The problem at this site on the allosteric domain of the aspartate carbamoyltransferase regulatory chain is how to satisfy a mixed surface. An exposed β-strand edge offers backbone hydrogen bonds, while the side chains around it range from greasy to charged, and covering a polar group costs energy unless something replaces the water it loses. The structures and binding effects that follow all come from computation rather than measurement, and they may be mistaken.

The target sequence: MLTVDEILNGVVIDHITAGTGLGLYHMMELEKLHDASVALLQNVRSQKSGKKDIIKIEGDVSKLNFDILGYLDPKITITVIENGHIVNKIRPKQPQRLVNVIKCTNPRCVTSIEEGCDHIFTLTPSGRYRCVYCEQEFRVKP

The starting 65-residue minibinder: GKHAKVTLRDDNGETAATLFIFGPHLPFESDIENLRKAIEEVKDPKIKAENEKSLKEFEEWVKAQ

In silico complex, binder last:
């Protein structure tokens, strides 16, 4: 058999902003999944939408953290497949807190002055992230 | 790790679709079918022939694994 027909156990990460899928591969550290197969399809065209990227993972995904996807690309959906059947579809939510995912760039912030500080942000109602120390707000950027 | 890549071009000569396979596994049939559909959408016969060659070479690489 030159191909497999479908994922038996794993996930499909769908509706990735086109051109960003390889970056997600690295940010999720998917290269560390030694016992899994990962396929990245870039610039997939649909009949009624623009282009997207897709990541398919066959294997054990129990150690993956999908929460960062809600921060990076809120349109992403995750289809969970067990024994060849869809068992769940998830749209990751923006996390309420980010810890060491982004860094505060305010030079007057304690995190810029002192070594060893965690960079902690909370989600605001406007969808920006606010540093817990200096309260500057930042846009979501990968 | 072992990986393979195939890139297809659109009528402007830009990237129409790319498939990466990471790890020791075969590509999914649905991903190959998406690449075939991307080839069928290309109107320039020279680019279409180049894409068909690229996909054929990728499929031959898969067979050799």
């Amino acid at each position: 058999m030159l191909t497999v027909d479908e994922i038996l156990n794993g996930v499909v990460i769908d509706h990735i902003t086109a051109g960003t899928g390889l970056g997600l591969y690295h940010m999720m550290e998917l290269e560390k999944l030694h016992d899994a197969s990962v396929a990245l399809l870039q610039n997939v065209r649909s009949q009624k939408s623009g282009k997207k990227d897709i990541i398919k993972i066959e294997g054990d995904v129990s150690k993956l953290n999908f929460d960062i996807l809600g921060y990076l690309d809120p349109k992403i959906t995750i289809t969970v497949i067990e024994n060849g059947h869809i068992v769940n579809k998830i749209r990751p939510k923006q996390p309420q807190r980010l810890v060491n995912v982004i860094k505060c760039t305010n030079p007057r912030c304690v995190t810029s002055i002192e070594e060893g500080c965690d960079h902690i942000f909370t989600l605001t109602p406007s969808g920006r992230y606010r540093c817990v120390y200096c309260e500057q707000e930042f846009r979501v950027k990968p | 790790g072992k990986h393979a890549k195939v890139t297809l071009r659109d009528d402007n000569g830009e990237t129409a679709a790319t498939l990466f396979i990471f790890g020791p596994h075969l590509p999914f049939e649905s991903d190959i079918e998406n690449l075939r559909k991307a080839i069928e959408e290309v109107k320039d016969p020279k680019i279409k022939a180049e894409n068909e060659k690229s996909l054929k070479e990728f499929e031959e690489w898969v067979k050799a694994q």

The binder lays its second strand along the target's, pairing Thr18, Phe20 and Phe22 with target Gln42, Leu40 and Val38. The following loop lies against the target's N-terminal stretch, and the first helix presents Asp31 and Glu41 to target Lys56 and Arg45. This design is the first baseline. Every swap is in the binder, and each variant is made from and judged against the best design so far.

Phe28Leu, in the loop, is predicted to leave binding about the same. The phenyl ring packs against target Val4, Glu6, Ile7, Ala39 and Lys56, whereas leucine only grazes that patch, and the neighboring loop residues lose contacts too. So much lost contact at so little cost suggests that this packing is not decisive. Phe28 stays.

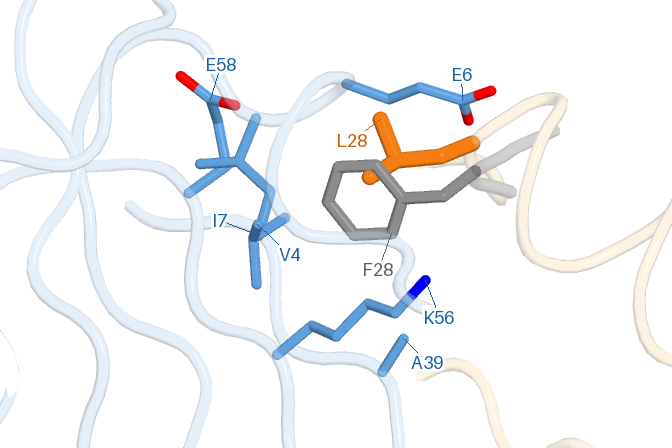
Phe28Leu near target Val4, Glu6, Ile7 and Lys56, with the old side chain gray, the new one orange and target residues blue. Throughout, dashed lines are the polar contacts of just the one model drawn; the description keeps to bonds found in a majority of the models.

Asp31Arg, in the first helix, is predicted to impair binding severely. Aspartate packs against target Lys56 and forms a salt bridge with it, while the arginine variant cannot be placed reliably on the target. The likely reason is that an attraction has become a repulsion between positive charges.

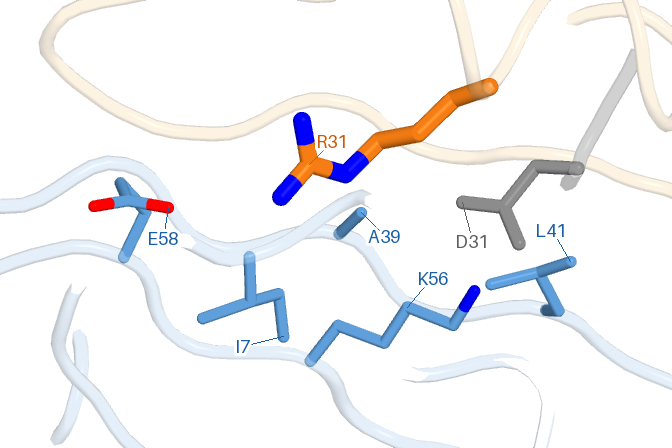
Asp31Arg with target Leu41, Lys56 and Glu58.

For Phe22Ile with Leu26Tyr, the predicted effect is negative. Isoleucine keeps the backbone hydrogen bond to target Val38 and still touches target Tyr25, but no longer packs on Val38. In the loop, tyrosine finds no stable partner where leucine rested on target Met1, Leu2 and Thr3. Binder Phe20 and Ile21 also lose packing, and either swap could be responsible.

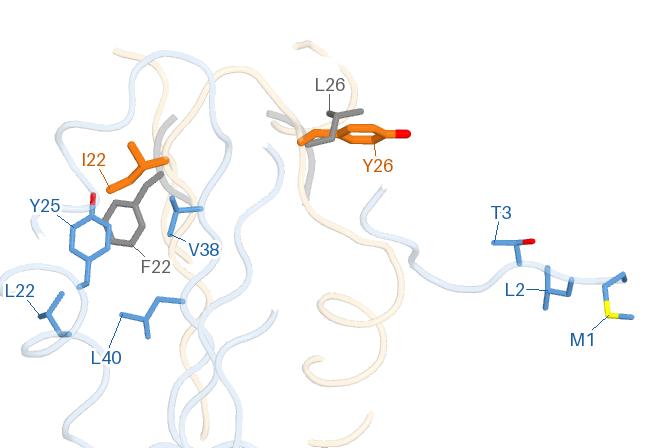
Phe22Ile and Leu26Tyr with target Met1, Leu2, Thr3, Tyr25 and Val38.

Phe20Gly together with Glu41Lys is predicted to diminish binding, and no dependable model of the complex emerges. Glycine removes the ring that covers target Leu40 and Gln42 and is a poor strand former, while lysine puts a positive charge where glutamate paired with target Arg45. Both are plausible causes.

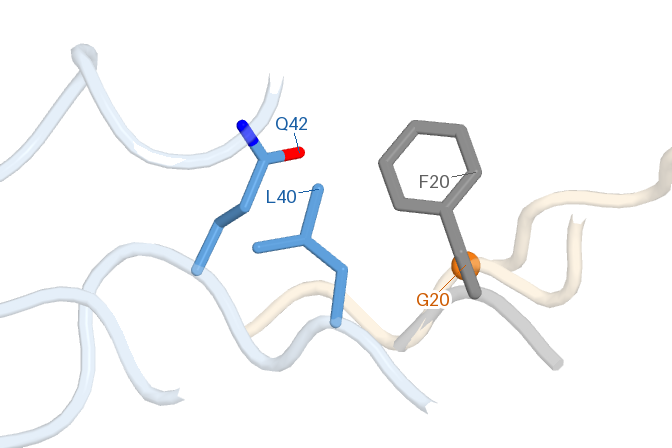
Phe20Gly with target Leu40 and Gln42.

Combining Phe22Met and Pro27Tyr gives a negative predicted effect. Methionine holds the backbone bond to target Val38 and the contact with target Tyr25, but gives up the packing on Val38. The new loop tyrosine leans on target Thr3, and the backbone hydrogen bond that proline made to target Val4 disappears.

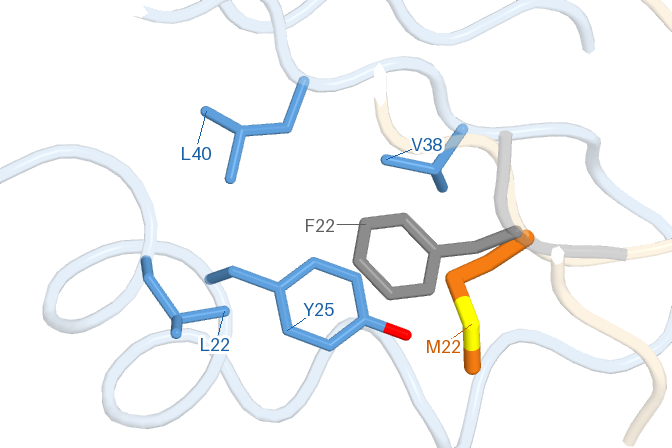
Phe22Met with target Leu22, Tyr25, Val38 and Leu40.

Phe22Met alone is predicted to impair binding. It still reaches target Tyr25, but here both the packing and the backbone bond to target Val38 are gone. This isolates a cost at position 22, and I infer that a flexible chain anchors the end of the strand less well than a flat ring.

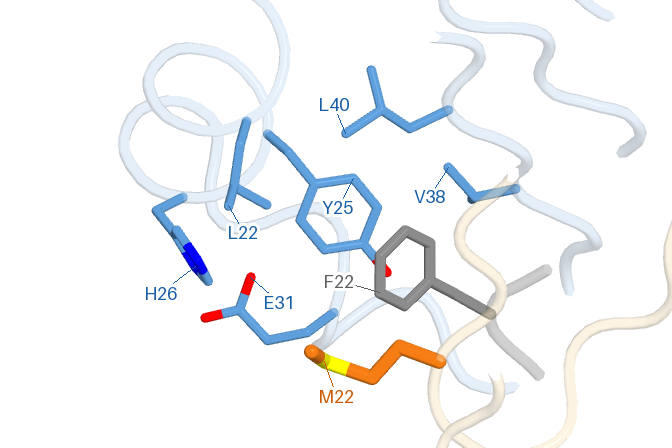
Phe22Met with target Tyr25, Glu31, Val38 and Leu40.

A variant carrying Leu19Arg, His25Glu and Phe28Met is predicted to diminish binding sharply. The original residues pack on target Leu41, Ser37 and the patch around Ile7, respectively, but the variant settles into no trustworthy arrangement. Putting charged arginine against target Leu41 looks unfavorable, although the three swaps cannot be separated.

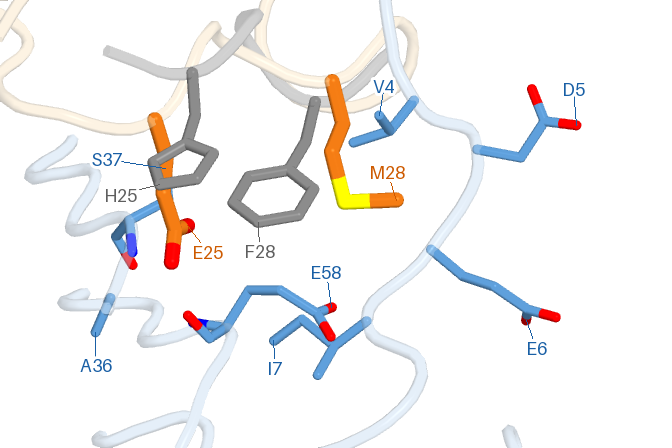
Phe28Met and His25Glu, overlaid on the earlier design's pose, with target Glu6, Ile7 and Ser37.

Ala17Met with Phe22His is predicted to improve binding. Alanine hardly reaches target Gln42 and Asn43, whereas methionine extends from the strand to pack on target Val44. Histidine keeps a flat ring and the backbone bond to target Val38, adds a hydrogen bond to target Tyr25, and packs on target Glu31. A polar ring seems suited to this partly polar corner, though the credit belongs to the pair. Both swaps enter the baseline.

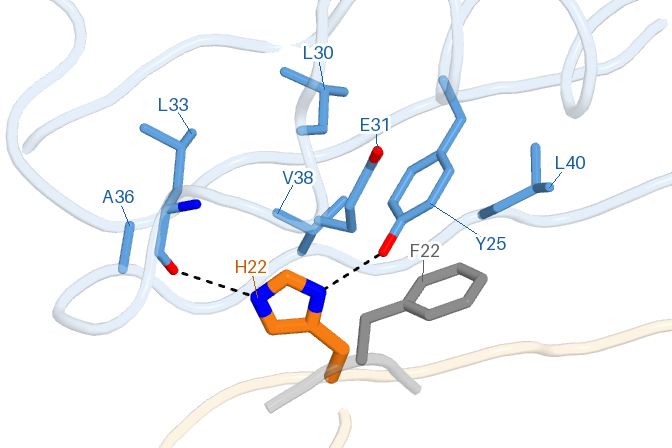
Phe22His with target Tyr25, Leu30, Glu31 and Val38.

The predicted effect of Leu19Trp is strongly negative. Tryptophan keeps leucine's contact with target Leu41 and adds target Ala39, but binder Met17 comes off target Val44 and binder Asp31 stops packing on target Lys56. The bulky indole probably wedges its neighbors out of place, so its extra contact is a poor trade.

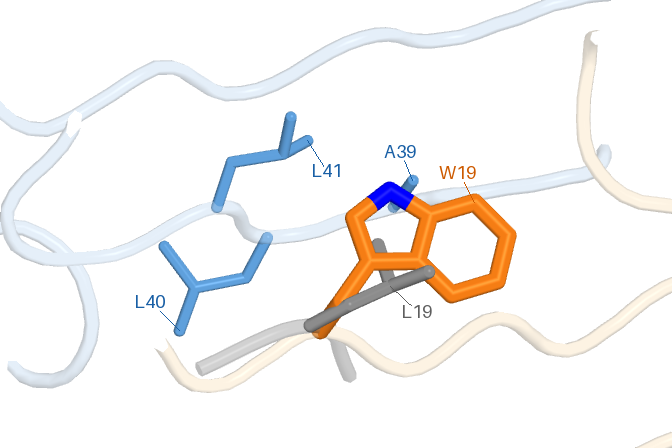
Leu19Trp with target Ala39, Leu40 and Leu41.

Together, Phe20Gly, Leu26Met and Phe28Leu are predicted to impair binding. Glycine retains the backbone bond to target Leu40 but loses the ring's packing on target Tyr25 and Leu40. Met26 only brushes target Val4, Leu28 keeps the partners of Phe28, and Met17 slips off target Val44. I suspect the glycine most, without being able to isolate it.

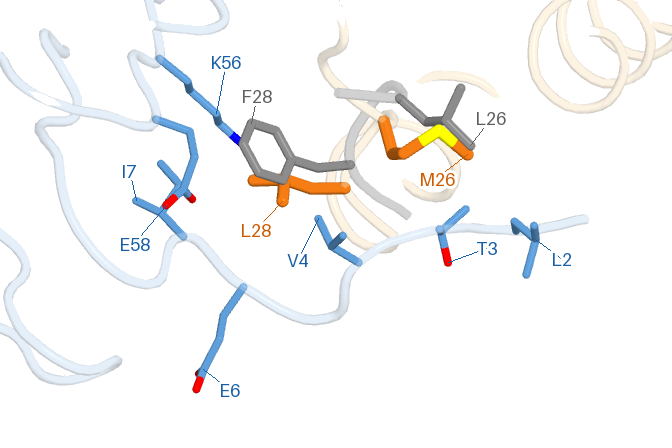
Phe28Leu and Leu26Met with target Leu2, Val4, Glu6, Ile7 and Lys56.

Thr15Ser plus Asp31Val is predicted to diminish binding greatly. Serine preserves the loop's backbone hydrogen bond to target Asn43, but valine abandons target Lys56 and Leu41 for Ala39. The whole binder shifts, and the backbone bond to target Gln42 passes from Thr18 to Met17. The lost salt bridge may have been helping to hold the strands in register.

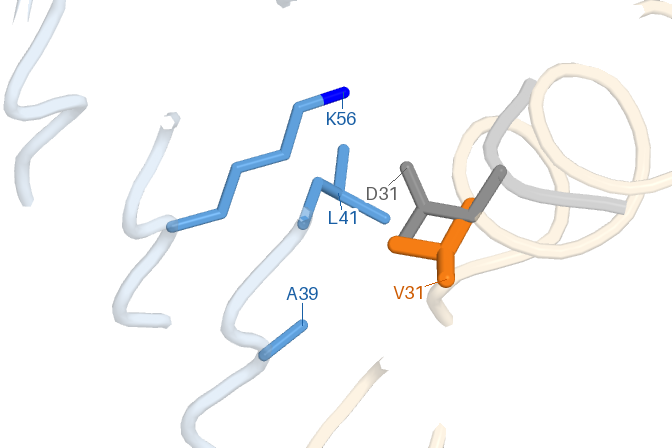
Asp31Val with target Ala39, Leu41 and Lys56.

With Asp31Lys, the predicted effect is large and negative. Lysine makes no lasting contact in place of the salt bridge, and neighboring Ser30 loses its hydrogen bond to target Lys56. Read alongside the arginine and valine variants, this argues that Lys56 needs an acidic partner here.

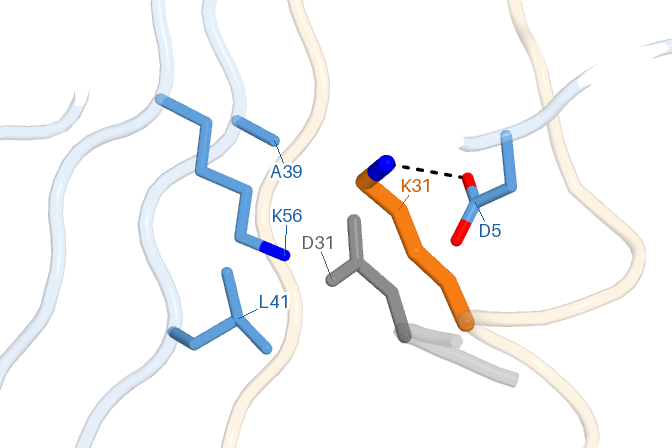
Asp31Lys with target Asp5, Leu41 and Lys56.

The set Phe20Trp, Ile21Ser and Phe28His is predicted to impair binding. Tryptophan keeps target Tyr25 but no longer packs on target Leu40, while serine still touches target Ala39. Histidine exchanges packing on target Val4 and Lys56 for hydrogen bonds to the target's Glu6 backbone and Glu58. Those bonds may not repay the cost of desolvation and lost hydrophobic contact.

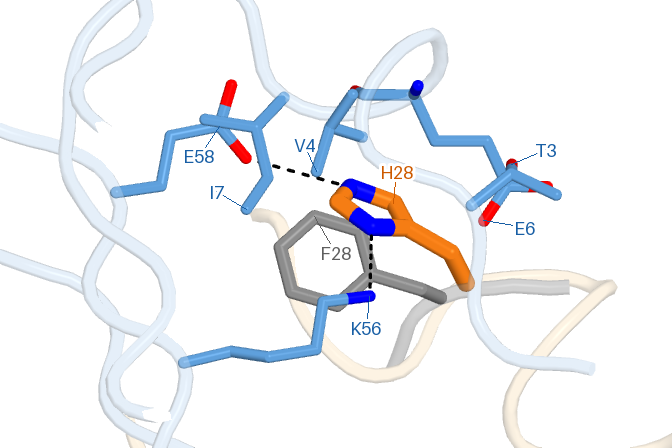
Phe28His with target Val4, Glu6, Ile7, Lys56 and Glu58.

Glu41Pro, in the first helix, has a neutral predicted effect. The salt bridge to target Arg45 vanishes and proline makes no stable contact, although binder Met17 gains packing on target Leu41. This ion pair appears far more dispensable than the one at Asp31. The baseline keeps its glutamate.

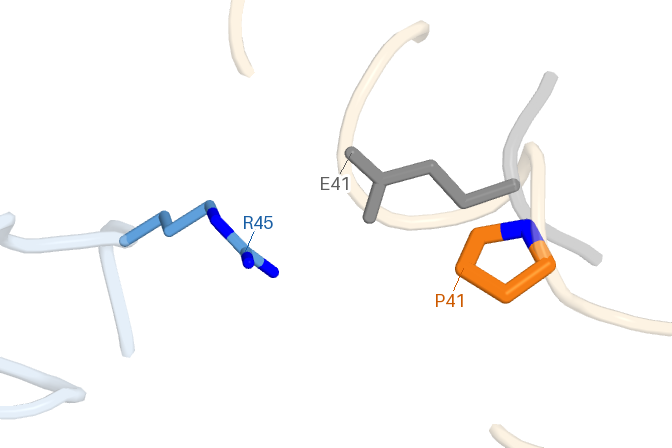
Glu41Pro with target Arg45.

On its own, Leu26Met is predicted to boost binding. Leucine by now only skims target Leu2 and Thr3, whereas methionine packs on target Ser37, Val38, Ala39 and Lys56. Its longer, unbranched chain apparently lets the loop reach the target's sheet. The same swap made none of these contacts when combined with Phe20Gly and Phe28Leu, so its value seems to depend on its surroundings. Met26 joins the baseline.

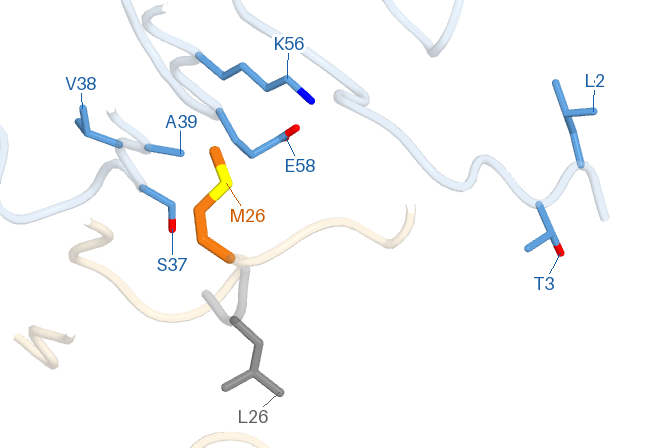
Leu26Met with target Leu2, Thr3, Ser37, Val38, Ala39 and Lys56.

For Ala16Asp, Thr18Ser and Asn34His, the predicted effect is positive. Where alanine scarcely meets the target, aspartate forms salt bridges with target Arg45 and Lys51. Serine keeps the backbone bond to target Gln42 and trades packing for a further hydrogen bond to it. On the helix, histidine packs against target Leu41 and Val44, which asparagine only grazed. Each change is chemically sensible, none is tested alone, and all three pass into the baseline.

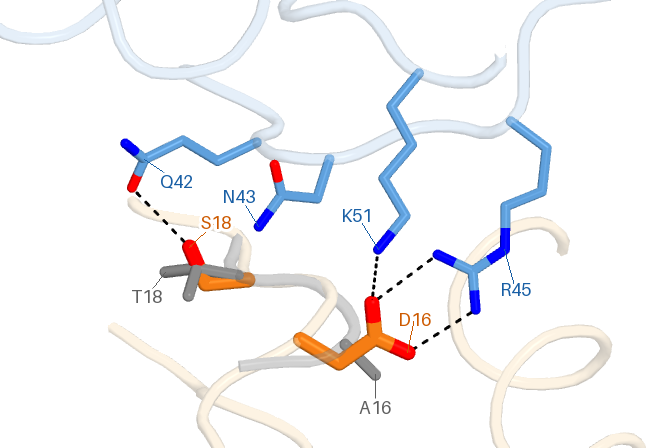
Thr18Ser and Ala16Asp with target Gln42, Asn43, Arg45 and Lys51.

Met17Lys, Ala38Leu and Lys63Arg together are predicted to impair binding badly. Lysine packs on target Val44 instead of methionine's current partners, Leu41 and Asn43. The other two positions stay much as before, with 38 just brushing target Arg45 and 63 making no stable contact. Binder Asp16 loses its bridge to Arg45, and Ser18 its added hydrogen bond to target Gln42. A new positive charge near this basic patch is my best guess at the cause.

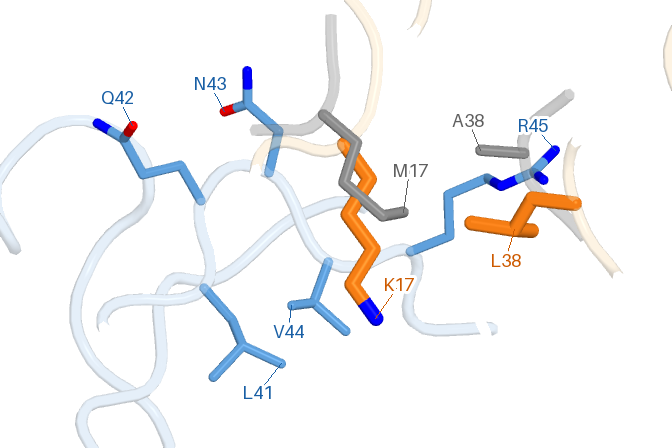
Met17Lys and Ala38Leu with target Leu41, Asn43, Val44 and Arg45.

The combination of Asp16Leu, Pro27Asn and Asp31Pro is predicted to diminish binding. Leu16 has a backbone hydrogen bond to target Asn43 but cannot pair with target Arg45 or Lys51, and Pro31 forfeits the bridge to target Lys56. Asn27 makes only glancing contact with target Asp5 and Glu6, while binder His22 loses packing on target Tyr25 and Val38. Removing the acids is a likely cause, though proline may also strain the helix.

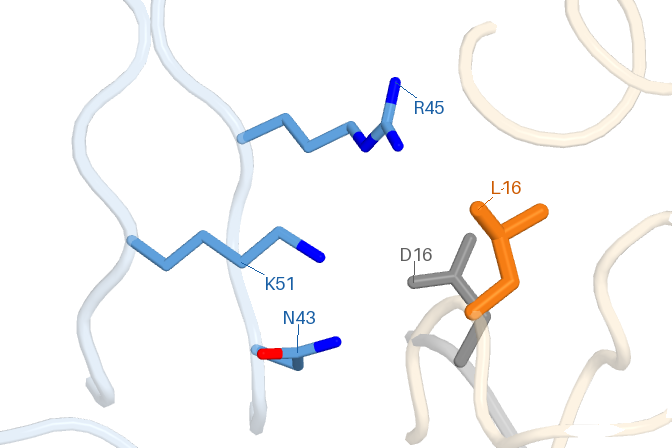
Asp16Leu with target Asn43, Arg45 and Lys51.

Val62Tyr, in the second helix, is predicted to make no real difference to binding. Valine touched target Leu2 in the starting design, but by now neither it nor tyrosine holds a contact with the target. The baseline is unchanged.

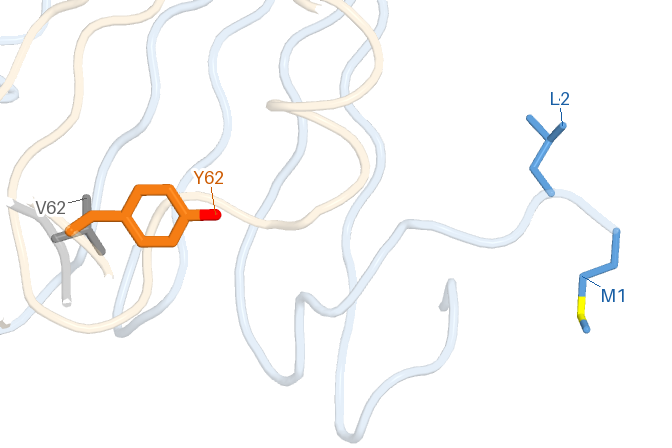
Val62Tyr with target Met1 and Leu2.

The best design overall therefore carries Ala16Asp, Ala17Met, Thr18Ser, Phe22His, Leu26Met and Asn34His. It is predicted to bind far better than the starting design, and its interface is modelled with confidence.

Its sequence: GKHAKVTLRDDNGETDMSLFIHGPHMPFESDIEHLRKAIEEVKDPKIKAENEKSLKEFEEWVKAQ

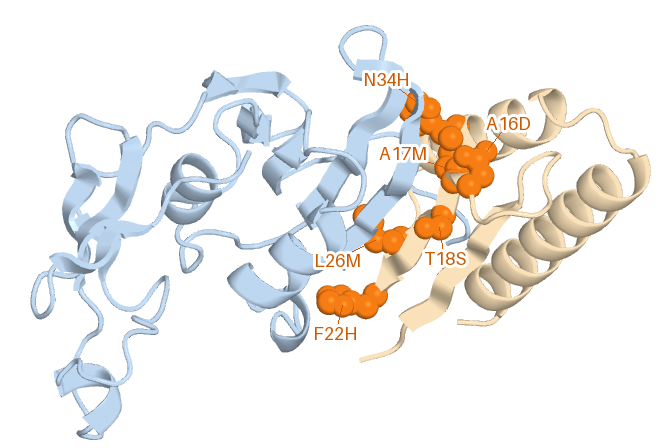
The final complex, with the target pale blue, the binder pale orange and the side chains that differ from the start as orange spheres.

The predictions favor a binder that pairs its strand with target Val38, Leu40 and Gln42 and matches each side chain to the surface beside it. The clearest preference is for aspartate at binder position 31, facing target Lys56 with support from Ser30. Another aspartate at 16 complements target Arg45 and Lys51, whereas the acid at 41 appears optional. Along the strand, the favored pattern is methionine at 17 and a modestly sized leucine at 19 over target Leu41, serine at 18 for target Gln42, phenylalanine at 20 over target Leu40, and a flat ring at 22, where histidine can hydrogen-bond to target Tyr25. Methionine at 26 reaches target Ser37 and Ala39, position 28 accepts phenylalanine or leucine near target Ile7, and histidine at 34 covers target Leu41 and Val44. Several of these preferences rest on swaps made in groups and are correspondingly less certain.

The predictions most clearly disfavor a positive charge at 31, tryptophan at 19 and methionine at 22. More tentatively, they also argue against basic residues at 17 and 19, glycine at 20, and any uncharged replacement for Asp31.